Interviewer: How does the starting design, an 83-residue minibinder, sit on its target, a DUF892 family protein from a Bacteroidota bacterium?

Target sequence: MPKMNSLKDLFEDQLRVLFYSEKELKKVLSDVISQSSSDELKDALEEHLDETNSQIERLEEVFEKLDINAEVKKSTAMDGIVDEIEEIINEDAKPGVKDAAIISEIQKALHFKIACYGTLKTYARLLEYDDVVSLMRETVTEEKNSDKRFTEISEGVNQEAV

Starting binder: MKLTRQSFYPLFKKARKNPAVRKALRKALVIFTQMAEGDPDGEFGGGDYTNADLRRRIMDAAAKMLSPEDFAIFARDILPYFQ

The two are predicted to dock like this:
């Protein structure tokens, strides 16, 4: 493991952690969609899967622009969120309650990504990687919009689950 | 006319069978959000935009992203909502 002696080293380390995290989240999203019941929730989850694919491609663009190897680094935090997602989708629960639980877990994943991408954007700005700042800002915008959409869906879903 | 983030969701359903058009629509939503709500990094003023400027930026981005055939679909089915 390389020494982390600079902000650049920290940026690259956390970039690889985020690359891992996106790939792991992508792996479970199809199952999450199939286990959801609300059509509006399914639509939002399907669009989020498409966003996740674009965001992975965007991270690959960052590795290429910076001329560094596109490698992953395990995220214990995302692994924990994915484990919780897998647990919820396999739970025997009333459909509305399961939908509410799915939204809760997905929003945890979104906020993990908002924090990570926001941090990388800040580092990229200080490192004067202007193209990377723009790419990170695009993903942060997407995640914040998705989070707001899931919150809106949850208001109806949660009410019905009462 | 007051566009909102929620105005975009029916358009995603309309583009359901065309992944390329959906991807361009996703970019359009990012552009809208940054122009309407402001960019925390100060590149956009937030809320001070014209529909003409928004439509132009969305059209320019879609033209870069889409084949001529898919752009024609986007222009027919999506762009009129940004008048």
């Amino acid at each position: 493991m390389p020494k982390m002696n600079s902000l650049k080293d920290l940026f690259e380390d956390q970039l690889r952690v985020l690359f891992y995290s996106e790939k792991e989240l992508k792996k479970v999203l199809s199952d999450v969609i199939s286990q959801s019941s609300s059509d509006e929730l399914k639509d939002a989850l399907e669009e989020h899967l498409d966003e996740t694919n674009s965001q992975i491609e965007r991270l690959e663009e960052v590795f290429e622009k910076l001329d560094i190897n596109a490698e992953v680094k395990k995220s214990t935090a995302m692994d924990g969120i994915v484990d919780e997602i897998e647990e919820i989708i396999n739970e025997d629960a009333k459909p509305g309650v399961k939908d509410a639980a799915i939204i809760s877990e997905i929003q945890k994943a979104l906020h993990f990504k908002i924090a990570c991408y926001g941090t990388l954007k800040t580092y990229a700005r200080l490192l004067e990687y202007d193209d990377v700042v723009s790419l990170m800002r695009e993903t942060v915008t997407e995640e914040k919009n998705s989070d707001k959409r899931f919150t809106e869906i949850s208001e109806g879903v949660n009410q019905e689950a009462v | 006319m007051k566009l909102t983030r929620q105005s975009f969701y029916p358009l995603f359903k309309k583009a359901r069978k065309n992944p390329a058009v959906r991807k361009a629509l996703r970019k359009a939503l990012v552009i809208f959000t940054q122009m309407a709500e402001g960019d925390p990094d100060g590149e956009f003023g937030g809320g001070d935009y014209t529909n003409a400027d928004l439509r132009r930026r969305i059209m320019d981005a879609a033209a870069k992203m889409l084949s001529p055939e898919d752009f024609a679909i986007f222009a027919r089915d999506i762009l009129p909502y940004f008048q």

Designer: All structures and binding effects here are computed; none is measured. The binder's first two helices lie against target helices. Its K13, R16, R22 and K23 pair with an acidic stretch of the target between D43 and E57, while its loop aspartates D39 and D41 meet the target's basic K121, R125 and R137.

Interviewer: What happens with Q6E+Y9F+V30N+D39W?

Designer: The candidate is a poorer predicted binder, with no reliable placement. Q6E puts an acid where glutamine hydrogen-bonds to target E152, and D39W removes the charge pairing with target R137. Y9F drops a hydroxyl near target R149, and V30N makes a contact with target E138, T141 and E142 polar. Any could contribute.

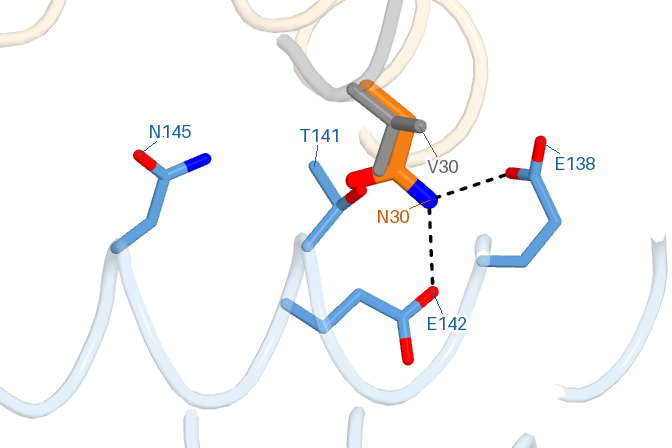
Binder V30N near target E138, T141, E142 and N145, with the old side chain gray, the new one orange and target residues blue. Here and below, any dashes link polar atoms that lie close in one sampled model; the text follows the consensus of the predictions, so the two can differ.

Interviewer: And the single substitution A52D?

Designer: Predicted binding is essentially unchanged. Neither side chain at this helix 3 position makes lasting contact with the target, and the start remains the working design.

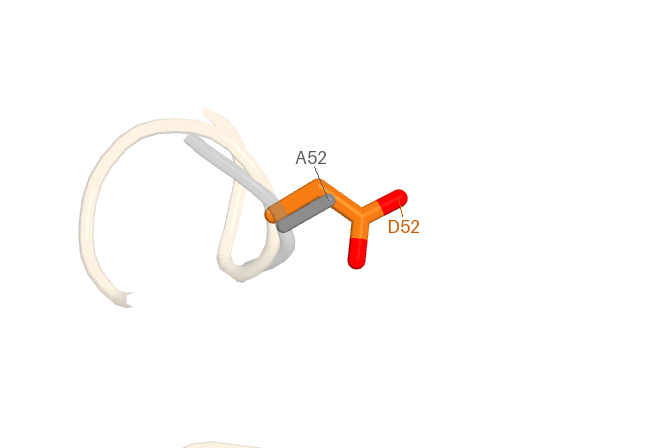
Binder A52D, with no target residue close enough to show.

Interviewer: What about Q6R+Q34I+N51D+E69A?

Designer: The modelled interaction gets stronger, and this becomes the working design. Binder position 6 trades its hydrogen bond with target E152 for a salt bridge, a pairing of opposite charges. Position 34 gives up a hydrogen bond to target T141 and rests against target R137, whose long stem can suit isoleucine. The other substitutions lie away from the target, and binder E37 loses its bridge to target K148. No single substitution can claim the gain.

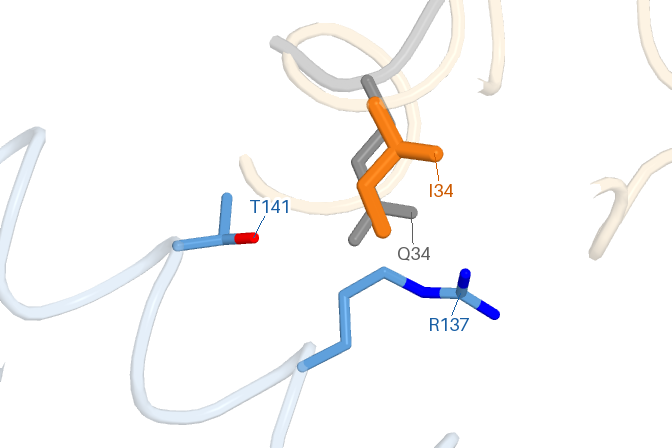
Binder Q34I beside target R137 and T141.

Interviewer: How does G45P+A52D fare?

Designer: It brings a predicted gain, and both carry forward. Neither residue steadily touches the target, but the loop's contacts shift. Binder D39 pairs with target K121, P40 settles against target R137, and E37 regains target K148, while binder D41 lets go of target R125 and R137. Proline may stiffen the loop usefully, since A52D alone did little earlier, but G45P is not tested separately.

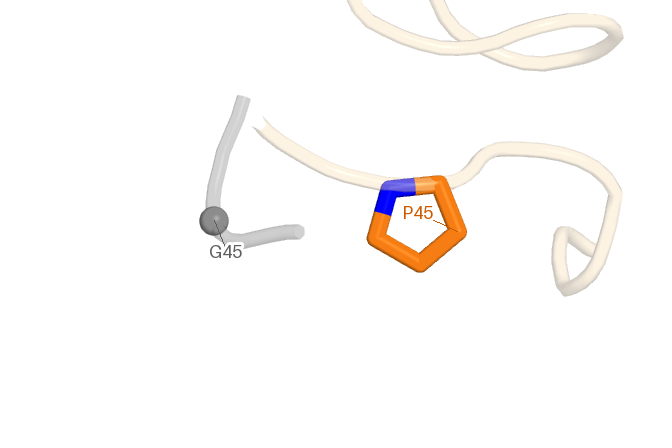
Binder G45P, with the old binder laid onto the new pose and no target residue close enough to show.

Interviewer: What does R26Q+P40F do?

Designer: It causes a large predicted loss, leaving the docking uncertain. In the working design, binder R26 bridges to target D50, leans on E51 and hydrogen-bonds to S54; glutamine is shorter and uncharged. Binder P40 nestles against target R137, V140 and K144, where phenylalanine may be too bulky.

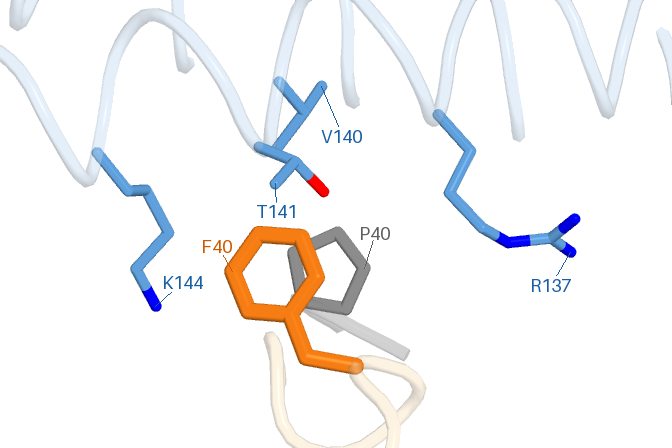
Binder P40F among target R137, V140, T141 and K144.

Interviewer: And R16L+D41N?

Designer: This candidate is predicted to bind much more weakly and finds no dependable position. Binder R16 normally pairs with target E46, and binder D41 with target K121. Both substitutions erase a complementary charge, the likely cost.

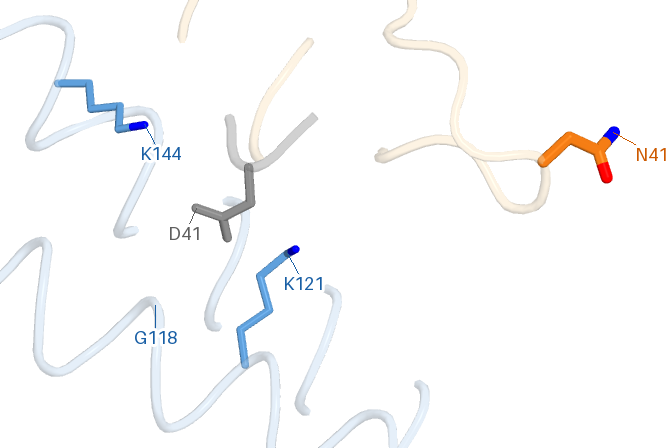
Binder D41N laid onto the earlier pose, near target G118, K121 and K144.

Interviewer: What comes of R5N+F12V+R22L+V30R?

Designer: The modelled interaction gets far weaker, with no trustworthy arrangement. The substitutions remove binder R5's charge opposite target E152 and R22's opposite target E47 and D50. They also shrink F12 against target E47 and put a long arginine in V30's seat. Their effects cannot be separated.

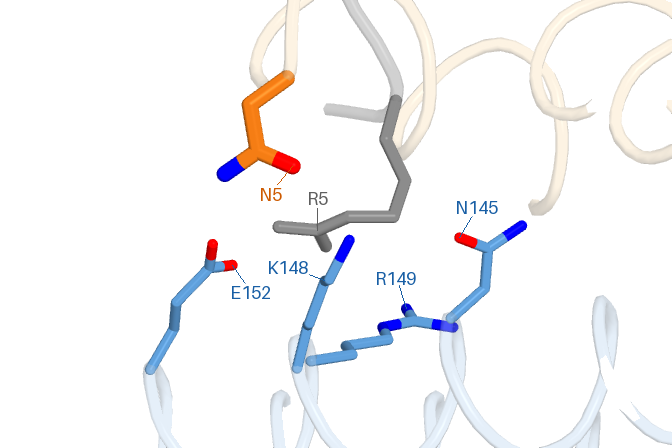
Binder R5N laid onto the earlier pose, near target N145, K148, R149 and E152.

Interviewer: How about R5L+E43Y?

Designer: It is a much poorer predicted binder. Leucine still lies against target N145 and K148 but cannot bridge to E152. In the loop, the binder's E43 pairs with target K121, R125 and R137, whereas tyrosine holds none of them. A new hydrogen bond from binder Y9 to target E152 apparently cannot compensate.

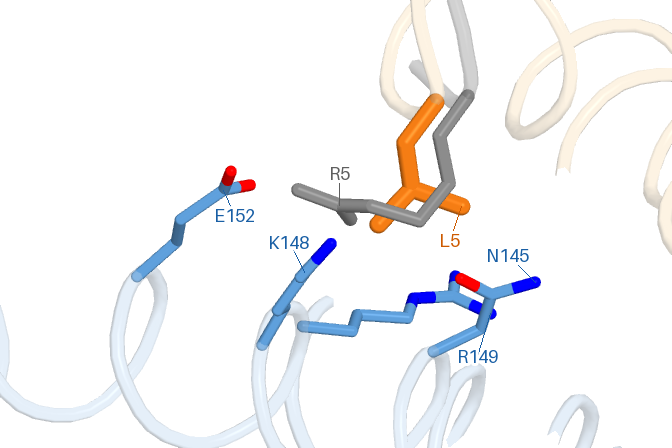
Binder R5L beside target N145, K148, R149 and E152.

Interviewer: And R5F by itself?

Designer: The predicted loss is large. Phenylalanine also keeps contact with target N145 and K148 while forfeiting the E152 bridge, and binder R26 loses its bridge to target D50. This isolates position 5, suggesting that it needs arginine's charged tip as well as its bulk.

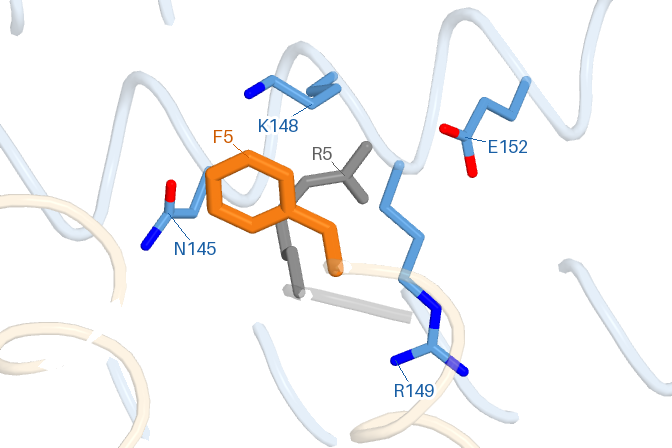
Binder R5F beside target N145, K148, R149 and E152.

Interviewer: What does D77E do?

Designer: The candidate is predicted to bind more tightly and becomes the working design. Neither acid at this helix 4 position holds on to the target, so the contacts do not explain the gain. Glutamate generally suits helices better than aspartate and might steady the fold.

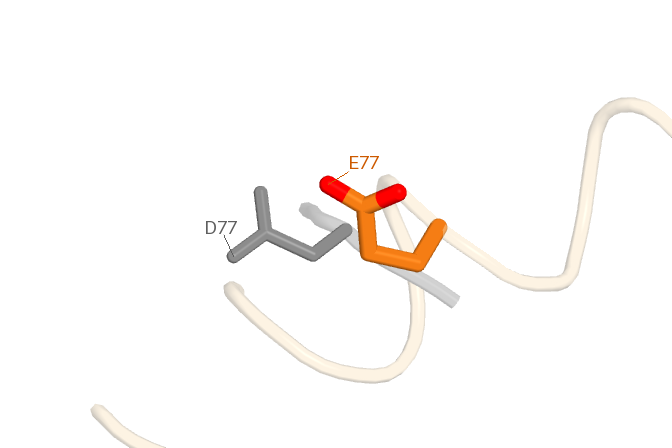
Binder D77E, with no target residue close enough to show.

Interviewer: What about F12Y+K13D+R22Y+E43D?

Designer: The modelled interaction gets much weaker. Binder Y12 keeps its contact with target E47, but K13D replaces a salt bridge with an acid close to target D43 and E47, which should repel it. Binder Y22 hydrogen-bonds to target D50 where arginine offered a charge. Binder E43D keeps its charge yet loses target K121, R125 and R137, suggesting that reach matters too.

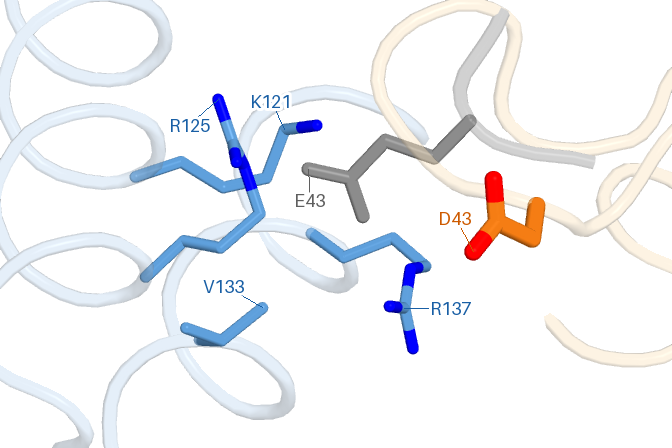
Binder E43D near target K121, R125, V133 and R137.

Interviewer: And F44L?

Designer: That gives a large predicted loss. Leucine still touches target R137, though binder P40 slips off that residue. The flat ring may cover the arginine or brace the loop better, but the modest contact changes do not fully explain so large an effect.

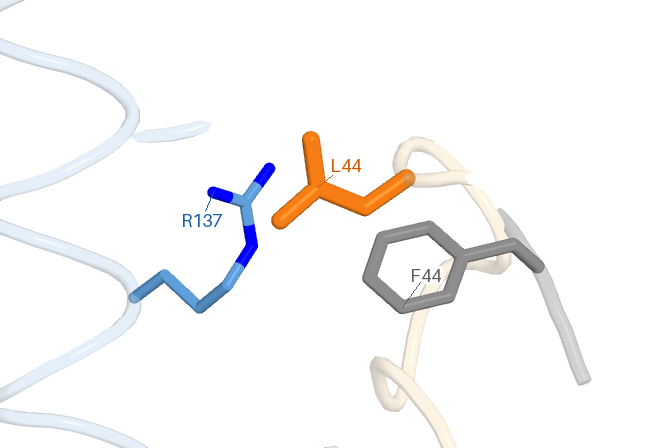
Binder F44L beside target R137, with the old binder laid onto the new pose.

Interviewer: How does Y9S+F12V+D39R+E43A fare?

Designer: It is predicted to bind far more weakly, and its placement is unresolved. The binder loses the rings resting on target R149 and E47. E43A also strips an acid from the loop, while D39R brings a positive charge to target K121 and R137, plausibly turning attraction into repulsion.

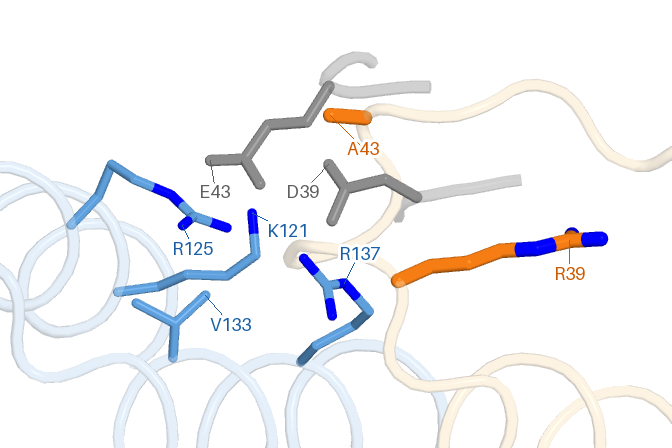
Binder E43A and D39R laid onto the earlier pose, near target K121, R125, V133 and R137.

Interviewer: What happens with R6Q+I34Q?

Designer: Restoring these glutamines makes a much poorer predicted binder. Their hydrogen bonds to target E152 and T141 return, replacing the salt bridge and the contact with target R137. Binder P40 also loses its hold on target R137 and V140 and its backbone hydrogen bond to K144. This supports R6 and I34 as a pair, without showing which matters more.

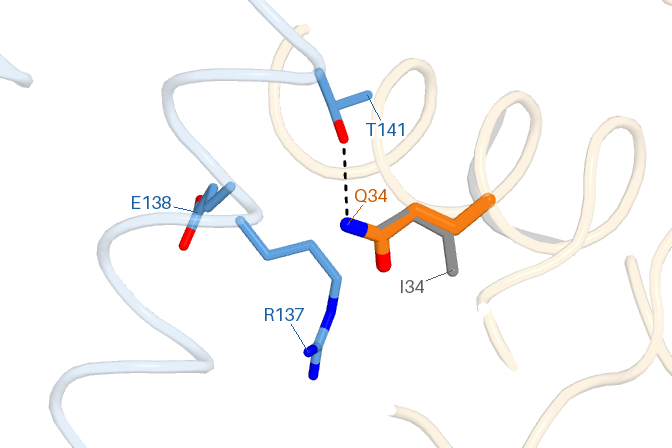
Binder I34Q near target R137, E138 and T141.

Interviewer: And F12V+V30K+E37D+D41N?

Designer: The modelled interaction gets far weaker, with no convincing docked structure. Binder F12 loses its ring, E37D shortens the reach toward target K148, and D41N neutralizes a partner of target K121. V30K might seem to suit target E138 and E142, but compact valine may fit better. Position 30 never changes alone, so that remains an inference.

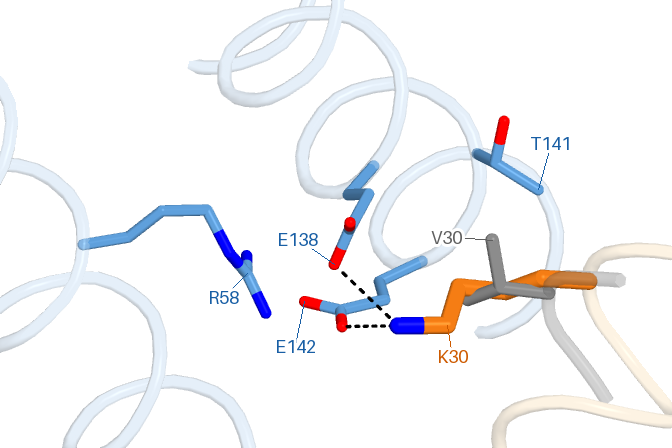
Binder V30K near target R58, E138, T141 and E142.

Interviewer: Which design comes out best overall?

Designer: The one carrying Q6R+Q34I+G45P+N51D+A52D+E69A+D77E. It is a far better predicted binder than the start, with a confidently modelled interface.

Final binder: MKLTRRSFYPLFKKARKNPAVRKALRKALVIFTIMAEGDPDGEFPGGDYTDDDLRRRIMDAAAKMLSPADFAIFAREILPYFQ

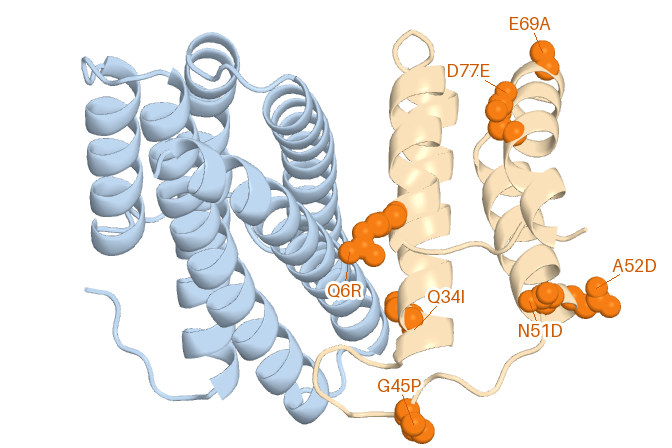
The final complex, with the target pale blue, the binder pale orange and side chains that differ from the start as orange spheres.

Interviewer: What does this target want from a binder?

Designer: The predictions favor charges matched to each patch. Binder R5 and R6 face target E152, while binder K13, R16, R22, K23 and R26 line the acidic stretch. Opposite the target's basic residues, they favor acids at binder positions 37, 39, 41 and 43, with glutamate's length at 43. Between these charges, they favor rings at 9, 12 and 44, compact nonpolar side chains at 30 and 34, and proline at 40. Proline at 45 and glutamate at 77 may help indirectly.

The evidence is clearest for R5, F44 and E77, each tested alone; the rest relies on grouped substitutions or contacts. The predictions argue against neutralizing paired charges, placing like charges together, and assuming that a similar but smaller side chain will do the same job.